# Changing a minibinder against a Brevibacillus DUF2750 protein

The target is a DUF2750 domain-containing protein from Brevibacillus nitrificans; the sequence used may be one domain of it.

Target sequence: MVSQSSLNLNSFLSEAIENQRVWTIRDENGFPAPQNSEGNRAMPFWTTLSRVQKIINSVDGYQNFEHFEITLQDFMQKWLPGLEKDDLLVGINWSGKRVTGYDLKGSELLDLFHRQSSQS

Starting minibinder, 65 residues: MKKYYKGKNYRPWLSDDYKWGAFIVKGKDGQWYFNLIEYPEPIPKKERKKYVEELKKLAKKKLKQ

This is the structural model for those sequences.
């Protein structure tokens, strides 16, 4: 039996590869990277517009954000390395009233994308 | 153990290809923000310090919002 975090990670990988893009959120201050329950900072990303729009529409404190689309190529080449340099984790498909989920290092997520693309 | 970069010692940076720059700030709302700025052409070597100073100014402006 797999955990919910493992299921969410597998969905993130497959959906990002299929859609060739991810979404995050921003406002006039930039792209939020809130502190998670373990004290680390993580920037959230979603693999579908409907996921990110649901958060914006239904979670208190998120209505002022706008979604922001990033190509998978830019995500892997700019955003993940940039977040790693600032010691920011990547939050994947955060959900629920607290807008939380599984967070991992950009380098770990890059490795997983490469493994997914090399499986044959 | 990771250390938070933002505090009194915030410092922006330019990417290795000089086609984008970034910084992180803690806003007045207590939320941390990452910022990524793309440039249409790689920044000339002569101007790199100037662009880092502009990123610092932008970060300070966002801290006051």
């Amino acid at each position: 039996m797999v955990s919910q975090s493992s299921l969410n990670l597998n969905s993130f990988l497959s959906e990002a590869i299929e859609n060739q893009r991810v979404w995050t959120i921003r406002d006039e201050n930039g792209f939020p990277a809130p502190q998670n329950s373990e004290g680390n900072r993580a920037m959230p990303f979603w693999t579908t517009l409907s996921r990110v729009q649901k958060i914006i529409n239904s979670v208190d404190g998120y209505q002022n954000f706008e979604h922001f689309e990033i190509t998978l190529q830019d995500f892997m080449q700019k955003w993940l390395p940039g977040l790693e340099k600032d010691d920011l984790l990547v939050g994947i498909n955060w959900s629920g009233k607290r807008v939380t989920g599984y967070d991992l290092k950009g380098s770990e997520l890059l490795d997983l994308f490469h493994r997914q693309s090399s499986q044959s | 153990m990771k250390k938070y970069y933002k505090g009194k010692n915030y410092r922006p940076w330019l990417s290795d290809d000089y086609k984008w720059g970034a910084f992180i700030v803690k806003g007045k709302d207590g939320q941390w923000y990452f910022n990524l700025i793309e440039y249409p052409e790689p920044i000339p070597k002569k101007e790199r310090k100037k662009y880092v100073e502009e990123l610092k100014k932008l970060a300070k402006k966002k801290l006051k919002q």

The target's site includes a loop from Asp27 to Pro34, with Arg41 nearby, and a hydrophobic patch formed by Met43, Trp79, Gly82, Leu83 and Leu88. Charged helical residues Lys78, Lys85 and Asp86 border the patch. The binder's fourth strand pairs with the loop through backbone hydrogen bonds, while its second and third strands meet the helical surface.

All structures and binding effects described here are computed, not measured. Each trial alters the best design so far, called the incumbent, and is compared with it.

## Trial 1: p.Trp13Gln

With p.Trp13Gln, predicted affinity is about the same, and the starting design remains the incumbent. On the binder's second strand, Trp13 rests against target Gly82, Lys85 and Asp86. Glutamine still touches Lys85 and hydrogen-bonds to Asp86 and the Gly82 backbone, while binder Leu14 and Asp16 gain polar links to Lys85. These gains may offset the lost aromatic surface.

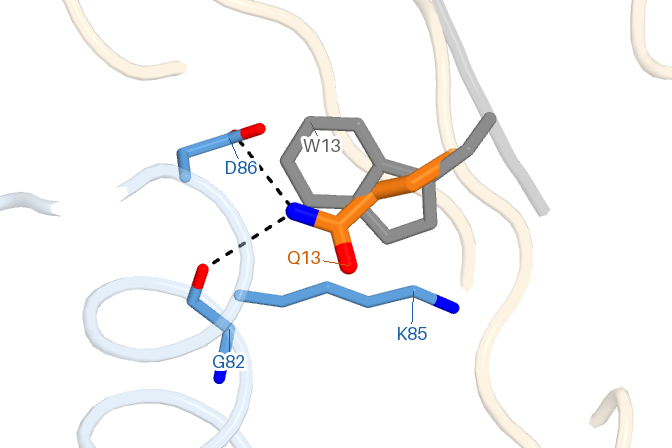
The p.Trp13Gln change, with the old side chain gray, the new one orange, and target Gly82, Lys85 and Asp86 blue. The close-ups each come from a single predicted structure, whose polar contacts are dashed; the text goes by what most predictions agree on, which may be fewer bonds.

## Trial 2: p.Phe34Trp

The change p.Phe34Trp is predicted to strengthen binding greatly and is carried forward. Binder Phe34, on the fourth strand, sits on the hydrophobic patch and pairs its backbone with target Phe31. Tryptophan preserves all this and adds packing and a hydrogen bond with target Asp86; binder Gln31 also gains a hydrogen bond to target Arg41. A larger ring bearing a polar group plausibly suits a greasy patch with an acidic rim.

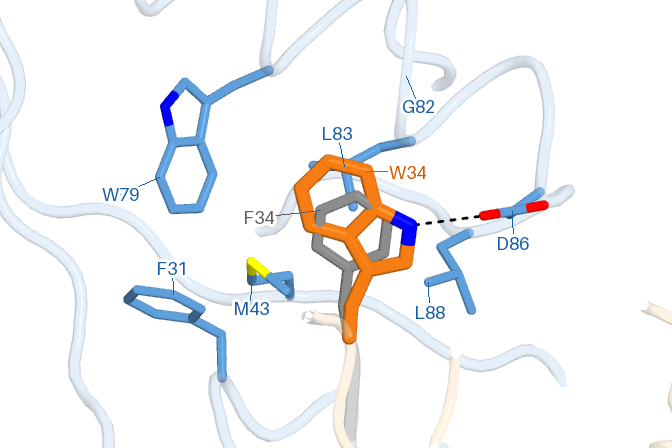
The p.Phe34Trp change among target Phe31, Met43, Trp79, Leu83, Asp86 and Leu88.

## Trial 3: p.Pro12Leu, p.Tyr33Phe and p.Trp34Tyr

Together, p.Pro12Leu, p.Tyr33Phe and p.Trp34Tyr are strongly disfavored by the calculation and are dropped. In the incumbent, Pro12 has no stable target contact, Tyr33 lies along target Asn29 to Pro32, and Trp34 covers the patch. The variant cannot be placed reliably on the target, so its contacts are unknown, and no single change can be blamed.

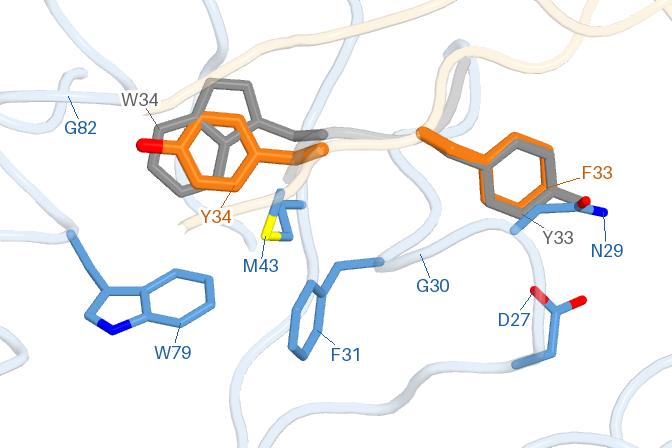
The p.Trp34Tyr and p.Tyr33Phe changes near target Asn29, Phe31, Met43 and Trp79.

## Trial 4: p.Ile24Tyr

The p.Ile24Tyr variant is expected to be a weaker binder and is not kept. Binder Ile24, on the third strand, touches target Asp86. Tyrosine instead reaches target Ala33, Arg41 and Leu88, hydrogen-bonding to Arg41 and the Ala33 backbone. Meanwhile binder Gln31 loses its bond to Arg41, and binder Asp29 approaches the like charge of target Asp27. Those costs may outweigh the new contacts.

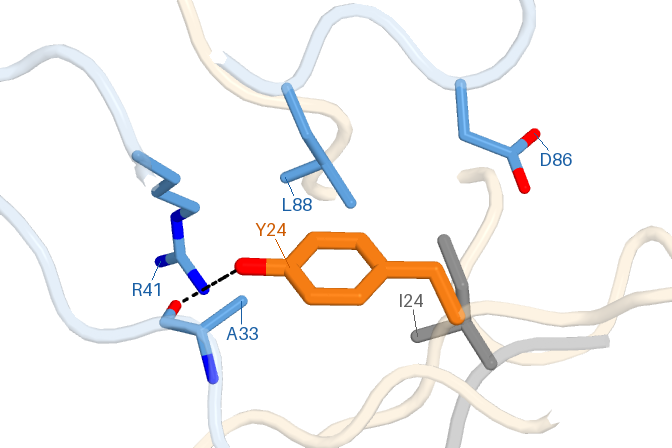
The p.Ile24Tyr change beside target Ala33, Arg41, Asp86 and Leu88.

## Trial 5: p.Trp20Phe

Predicted affinity falls with p.Trp20Phe, so tryptophan stays. On the binder's third strand, Trp20 spans target Lys78 and Gly82, whereas phenylalanine reaches only Lys78. Glycine leaves a helix surface open to a broad ring, and the smaller ring probably covers it less well.

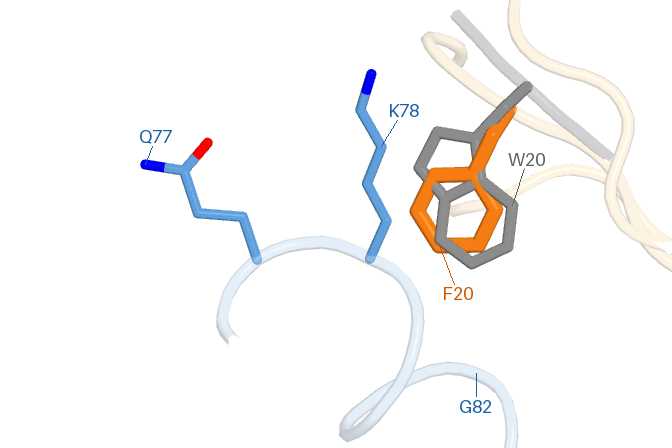
The p.Trp20Phe change with target Gln77, Lys78 and Gly82.

## Trial 6: p.Pro12Val, p.Asn35His and p.Glu38Asp

The combination of p.Pro12Val, p.Asn35His and p.Glu38Asp is computed to be favorable and becomes the incumbent. Binder Val12, like proline, makes no lasting target contact, and His35 keeps the hydrogen bond to the backbone of target Asn29. Binder Asp38 retains the salt bridge to target Lys78 without glutamate's close approach to target Asp74.

Elsewhere, binder Arg11 gains a salt bridge to target Asp86 and a hydrogen bond to its backbone, while binder Ile24 shifts to target Leu88. Less repulsion or a repositioned second strand could explain the gain, but the changes are not tested separately.

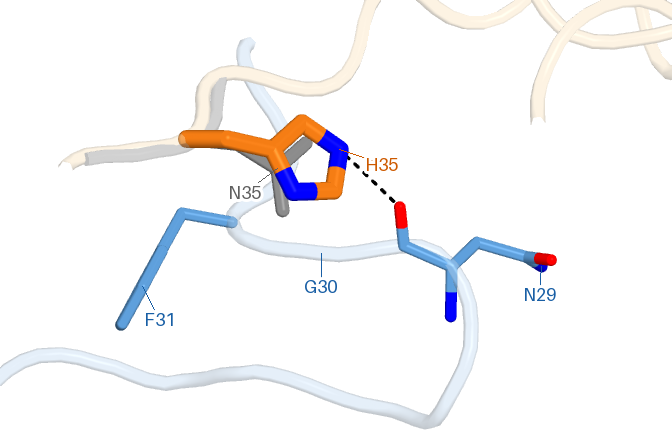
The p.Asn35His change next to target Asn29, Gly30 and Phe31.

## Trial 7: p.Gln31Ala, p.Leu36Gln and p.Asp38Tyr

Combining p.Gln31Ala, p.Leu36Gln and p.Asp38Tyr is predicted to weaken binding greatly, and the incumbent stands. No dependable complex emerges. The changes remove the side chains that hydrogen-bond to target Arg41, give target Trp79 a hydrophobic partner and pair with the charge of target Lys78, respectively. Any of these losses could matter.

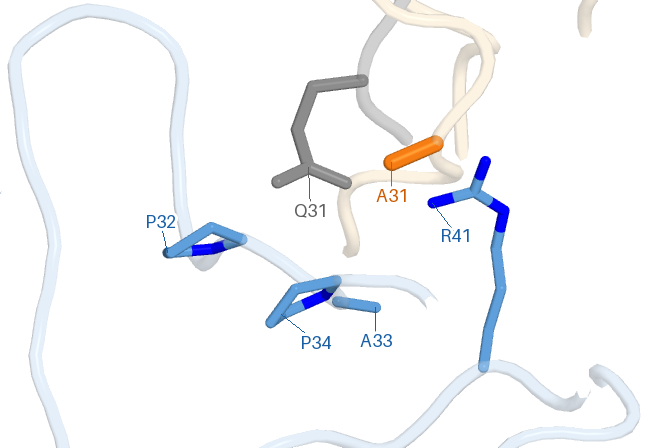
The p.Gln31Ala change, overlaid on the earlier design's pose, with target Pro32, Ala33, Pro34 and Arg41.

## Trial 8: p.Trp13Tyr

With p.Trp13Tyr, predicted affinity falls sharply, and the change is discarded. In this incumbent, Trp13 hydrogen-bonds to target Asp86. Tyrosine touches the same residues but bonds to the backbone of target Gly82 instead. Since the tolerated glutamine of trial 1 also bonds to Asp86, that link may matter, although trial 1 uses a different incumbent.

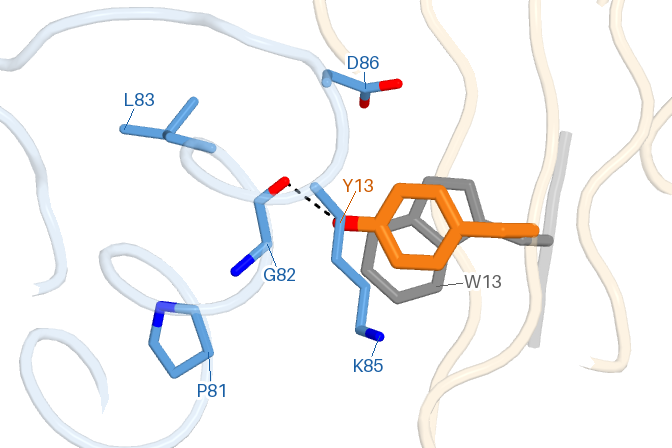
The p.Trp13Tyr change against target Gly82, Lys85 and Asp86.

## Trial 9: p.Trp13Phe, p.Trp34Tyr and p.Leu58Lys

A design carrying p.Trp13Phe, p.Trp34Tyr and p.Leu58Lys is expected to be a much weaker binder and is set aside. Both new rings lack tryptophan's hydrogen bond to target Asp86, and binder Tyr34 covers less of the patch. Position 58, in the binder's helix, has no persistent target contact either way. Binder Tyr4 gains a bond to Asp86, apparently too little to compensate.

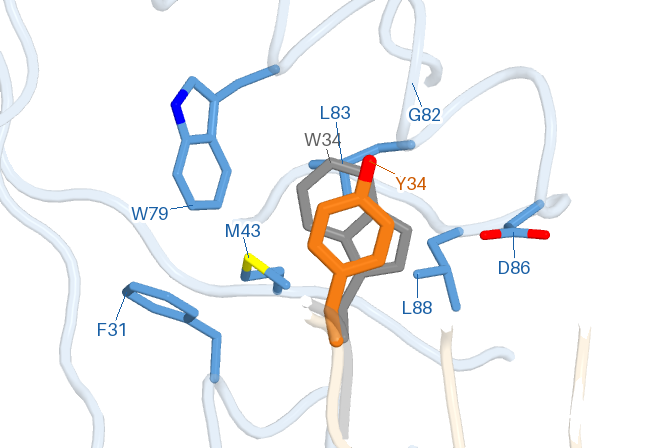
The p.Trp34Tyr change among target Met43, Trp79, Leu83, Asp86 and Leu88.

## Trial 10: p.Ile24Val, p.Tyr33His and p.Asp38Arg

The set p.Ile24Val, p.Tyr33His and p.Asp38Arg is computed to be highly unfavorable and is not adopted. The variant's position on the target is uncertain. Judging from the incumbent, smaller side chains could loosen contact with target Leu88 and the loop, and arginine would put a positive charge near target Lys78.

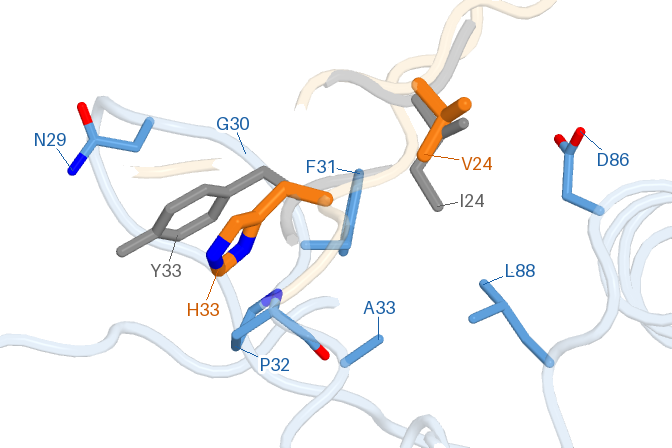
The p.Tyr33His and p.Ile24Val changes, overlaid on the earlier design's pose, with target Asn29, Pro32, Asp86 and Leu88.

## Trial 11: p.Tyr33Glu

On its own, p.Tyr33Glu is predicted to weaken binding severely, so tyrosine remains. Binder Tyr33 lies against target Asn29, Gly30 and Pro32; with glutamate, no trustworthy binding arrangement is found. A flexible acid is probably a poor substitute for a flat ring on a loop that already carries target Asp27 and Glu28.

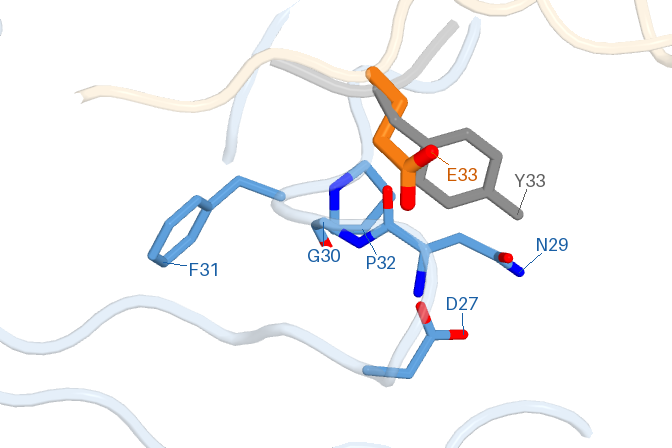
The p.Tyr33Glu change, overlaid on the earlier design's pose, with target Asp27, Asn29, Gly30 and Pro32.

## Trial 12: p.Trp34Tyr

Alone, p.Trp34Tyr leaves predicted affinity essentially unchanged, and the incumbent keeps tryptophan. Tyrosine holds the backbone pairing and most of the patch but gives up target Asp86 and Leu88. Binder Arg11, Trp13 and Gln31 lose hydrogen bonds, while binder Tyr4 engages Asp86, perhaps compensating. This change by itself therefore does not account for the large fall in trial 9.

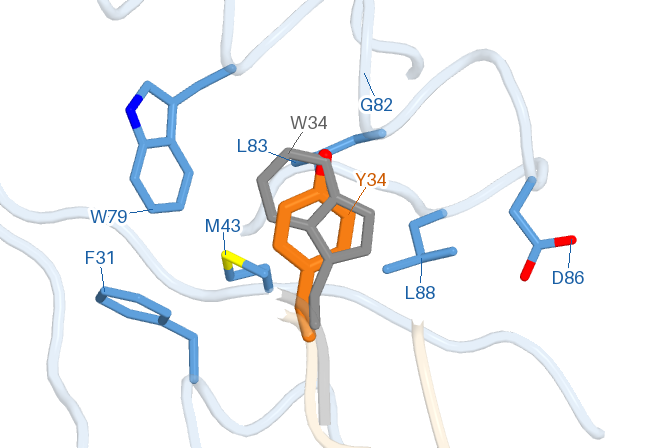
The p.Trp34Tyr change with target Phe31, Met43, Trp79, Gly82, Leu83 and Asp86.

## Trial 13: p.Arg11Glu, p.Trp13Phe and p.Gln31Asn

The changes p.Arg11Glu, p.Trp13Phe and p.Gln31Asn are heavily disfavored by the calculation and go no further. Binder Glu11 finds a salt bridge with target Arg41, but sets a negative charge beside target Asp86, arginine's former partner. Binder Phe13 cannot hydrogen-bond to Asp86, and the shorter Asn31 loses hold of target Pro32 and Arg41. Each may contribute.

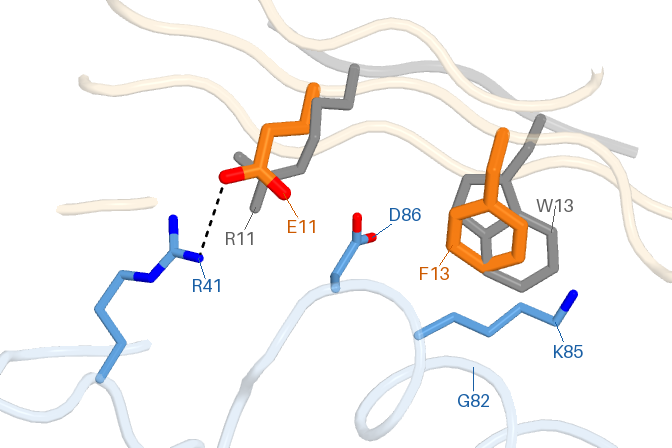
The p.Trp13Phe and p.Arg11Glu changes near target Arg41, Gly82, Lys85 and Asp86.

## Trial 14: p.Ile24Tyr

On the present incumbent, p.Ile24Tyr is computed to be roughly neutral and is not retained. Tyrosine keeps isoleucine's contact with target Leu88 and adds target Asp86, while the salt bridge from binder Arg11 moves to target Asp87. Unlike in trial 4, binder Gln31 keeps its bond to target Arg41, which may explain why the same change fares differently.

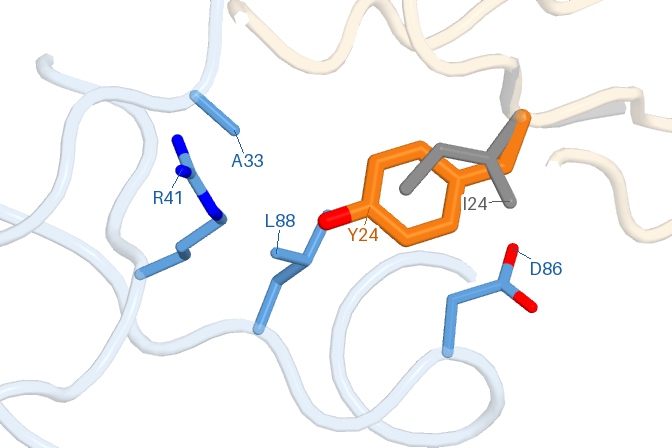
The p.Ile24Tyr change with target Ala33, Arg41, Asp86 and Leu88.

## Trial 15: p.Gln31Asn, p.Tyr33Phe and p.Leu36Phe

With p.Gln31Asn, p.Tyr33Phe and p.Leu36Phe, predicted affinity falls steeply, and the incumbent stays. These changes shorten the amide that reaches target Arg41, remove a hydroxyl beside the loop and enlarge the side chain against target Trp79. Each looks conservative, yet the resulting complex is too uncertain for contacts to explain the loss.

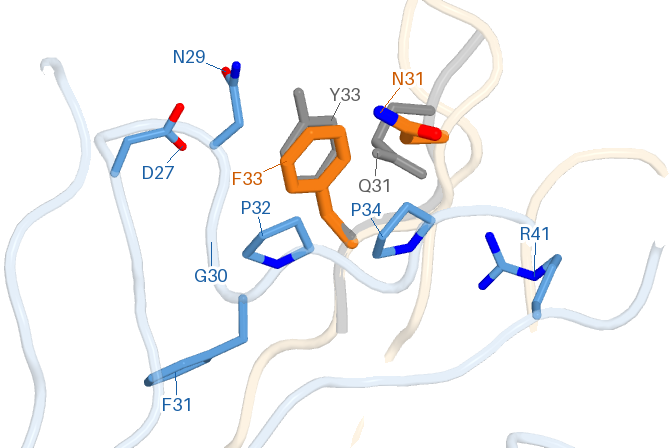
The p.Tyr33Phe and p.Gln31Asn changes near target Asp27, Asn29, Pro32 and Arg41.

## Trial 16: p.Arg11Gln

The p.Arg11Gln variant is expected to be a weaker binder, so arginine is kept. Glutamine hydrogen-bonds to target Asp86 but lacks arginine's salt bridge and bond to the backbone; binder Gln31 also loses its bond to target Arg41. This suggests that positive charge at this second-strand position contributes more than polarity alone.

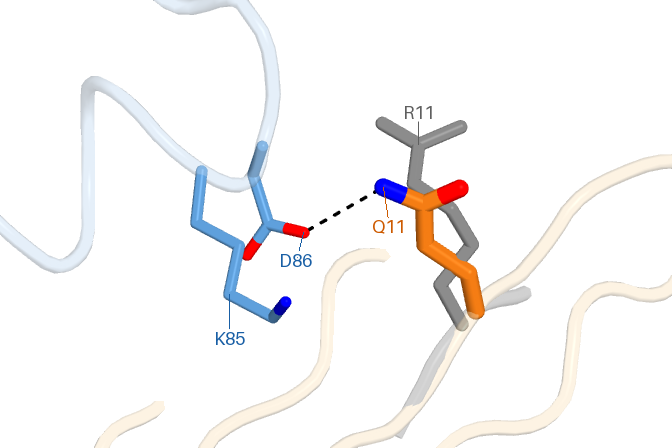
The p.Arg11Gln change beside target Lys85 and Asp86.

## Trial 17: p.Arg11Glu, p.Tyr33Glu and p.Trp34Tyr

Together, p.Arg11Glu, p.Tyr33Glu and p.Trp34Tyr are computed to be very unfavorable and are dropped. The variant has no reliable placement. Given trial 11, losing the ring against the target loop could suffice, and reversing the charge beside target Asp86 may add to the cost.

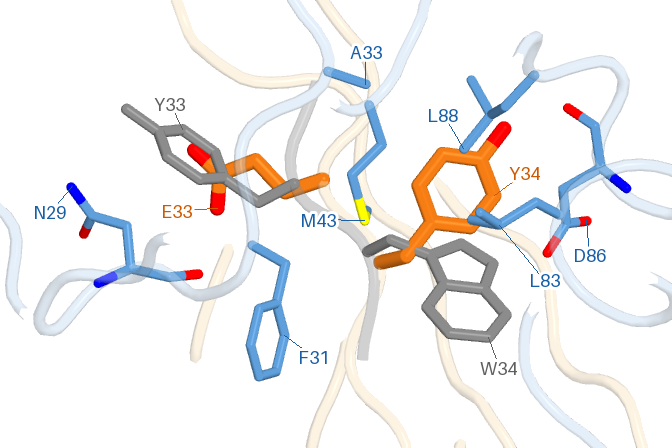
The p.Trp34Tyr and p.Tyr33Glu changes, overlaid on the earlier design's pose, with target Asn29, Phe31, Met43 and Asp86.

## The final design

The best design comes from trial 6 and carries p.Pro12Val, p.Phe34Trp, p.Asn35His and p.Glu38Asp. It is expected to be a much stronger binder than the start, and its interface is predicted with confidence.

Final sequence: MKKYYKGKNYRVWLSDDYKWGAFIVKGKDGQWYWHLIDYPEPIPKKERKKYVEELKKLAKKKLKQ

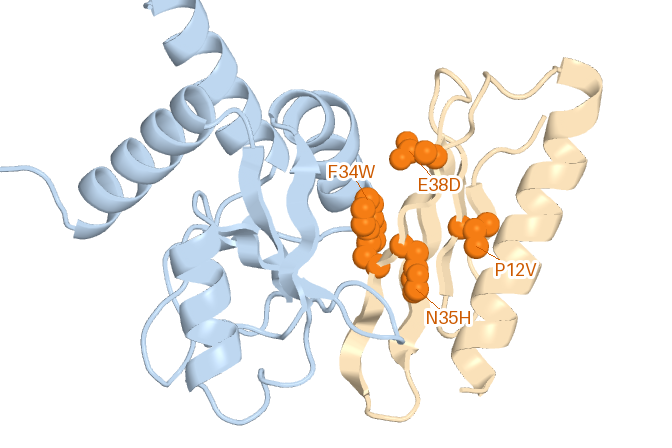
The final complex, with the target pale blue, the binder pale orange and side chains that differ from the start as orange spheres.

## What this target wants from a binder

The predictions favor a strand whose backbone, at binder positions 32 and 34, pairs with target Ala33 and Phe31. Binder position 34 does best with a large aromatic on the hydrophobic patch: tryptophan is far preferred to phenylalanine, and tyrosine is about level with tryptophan. Binder Tyr33 against the loop and Trp20 over target Lys78 and Gly82 are also favored.

Around target Asp86, the calculation prefers arginine at binder position 11 and tryptophan at 13, although glutamine at 13 is tolerated in the starting design. The modelled interface also uses binder Gln31 at target Arg41, Leu36 at target Trp79, His35 at target Asn29 and Asp38 at target Lys78, but these positions are only changed in groups, so their individual needs are less certain.

The predictions argue against an acid at binder position 33, tyrosine at 13, a smaller ring at 20 and loss of positive charge at 11. Tyrosine at 24 brings no computed benefit over isoleucine.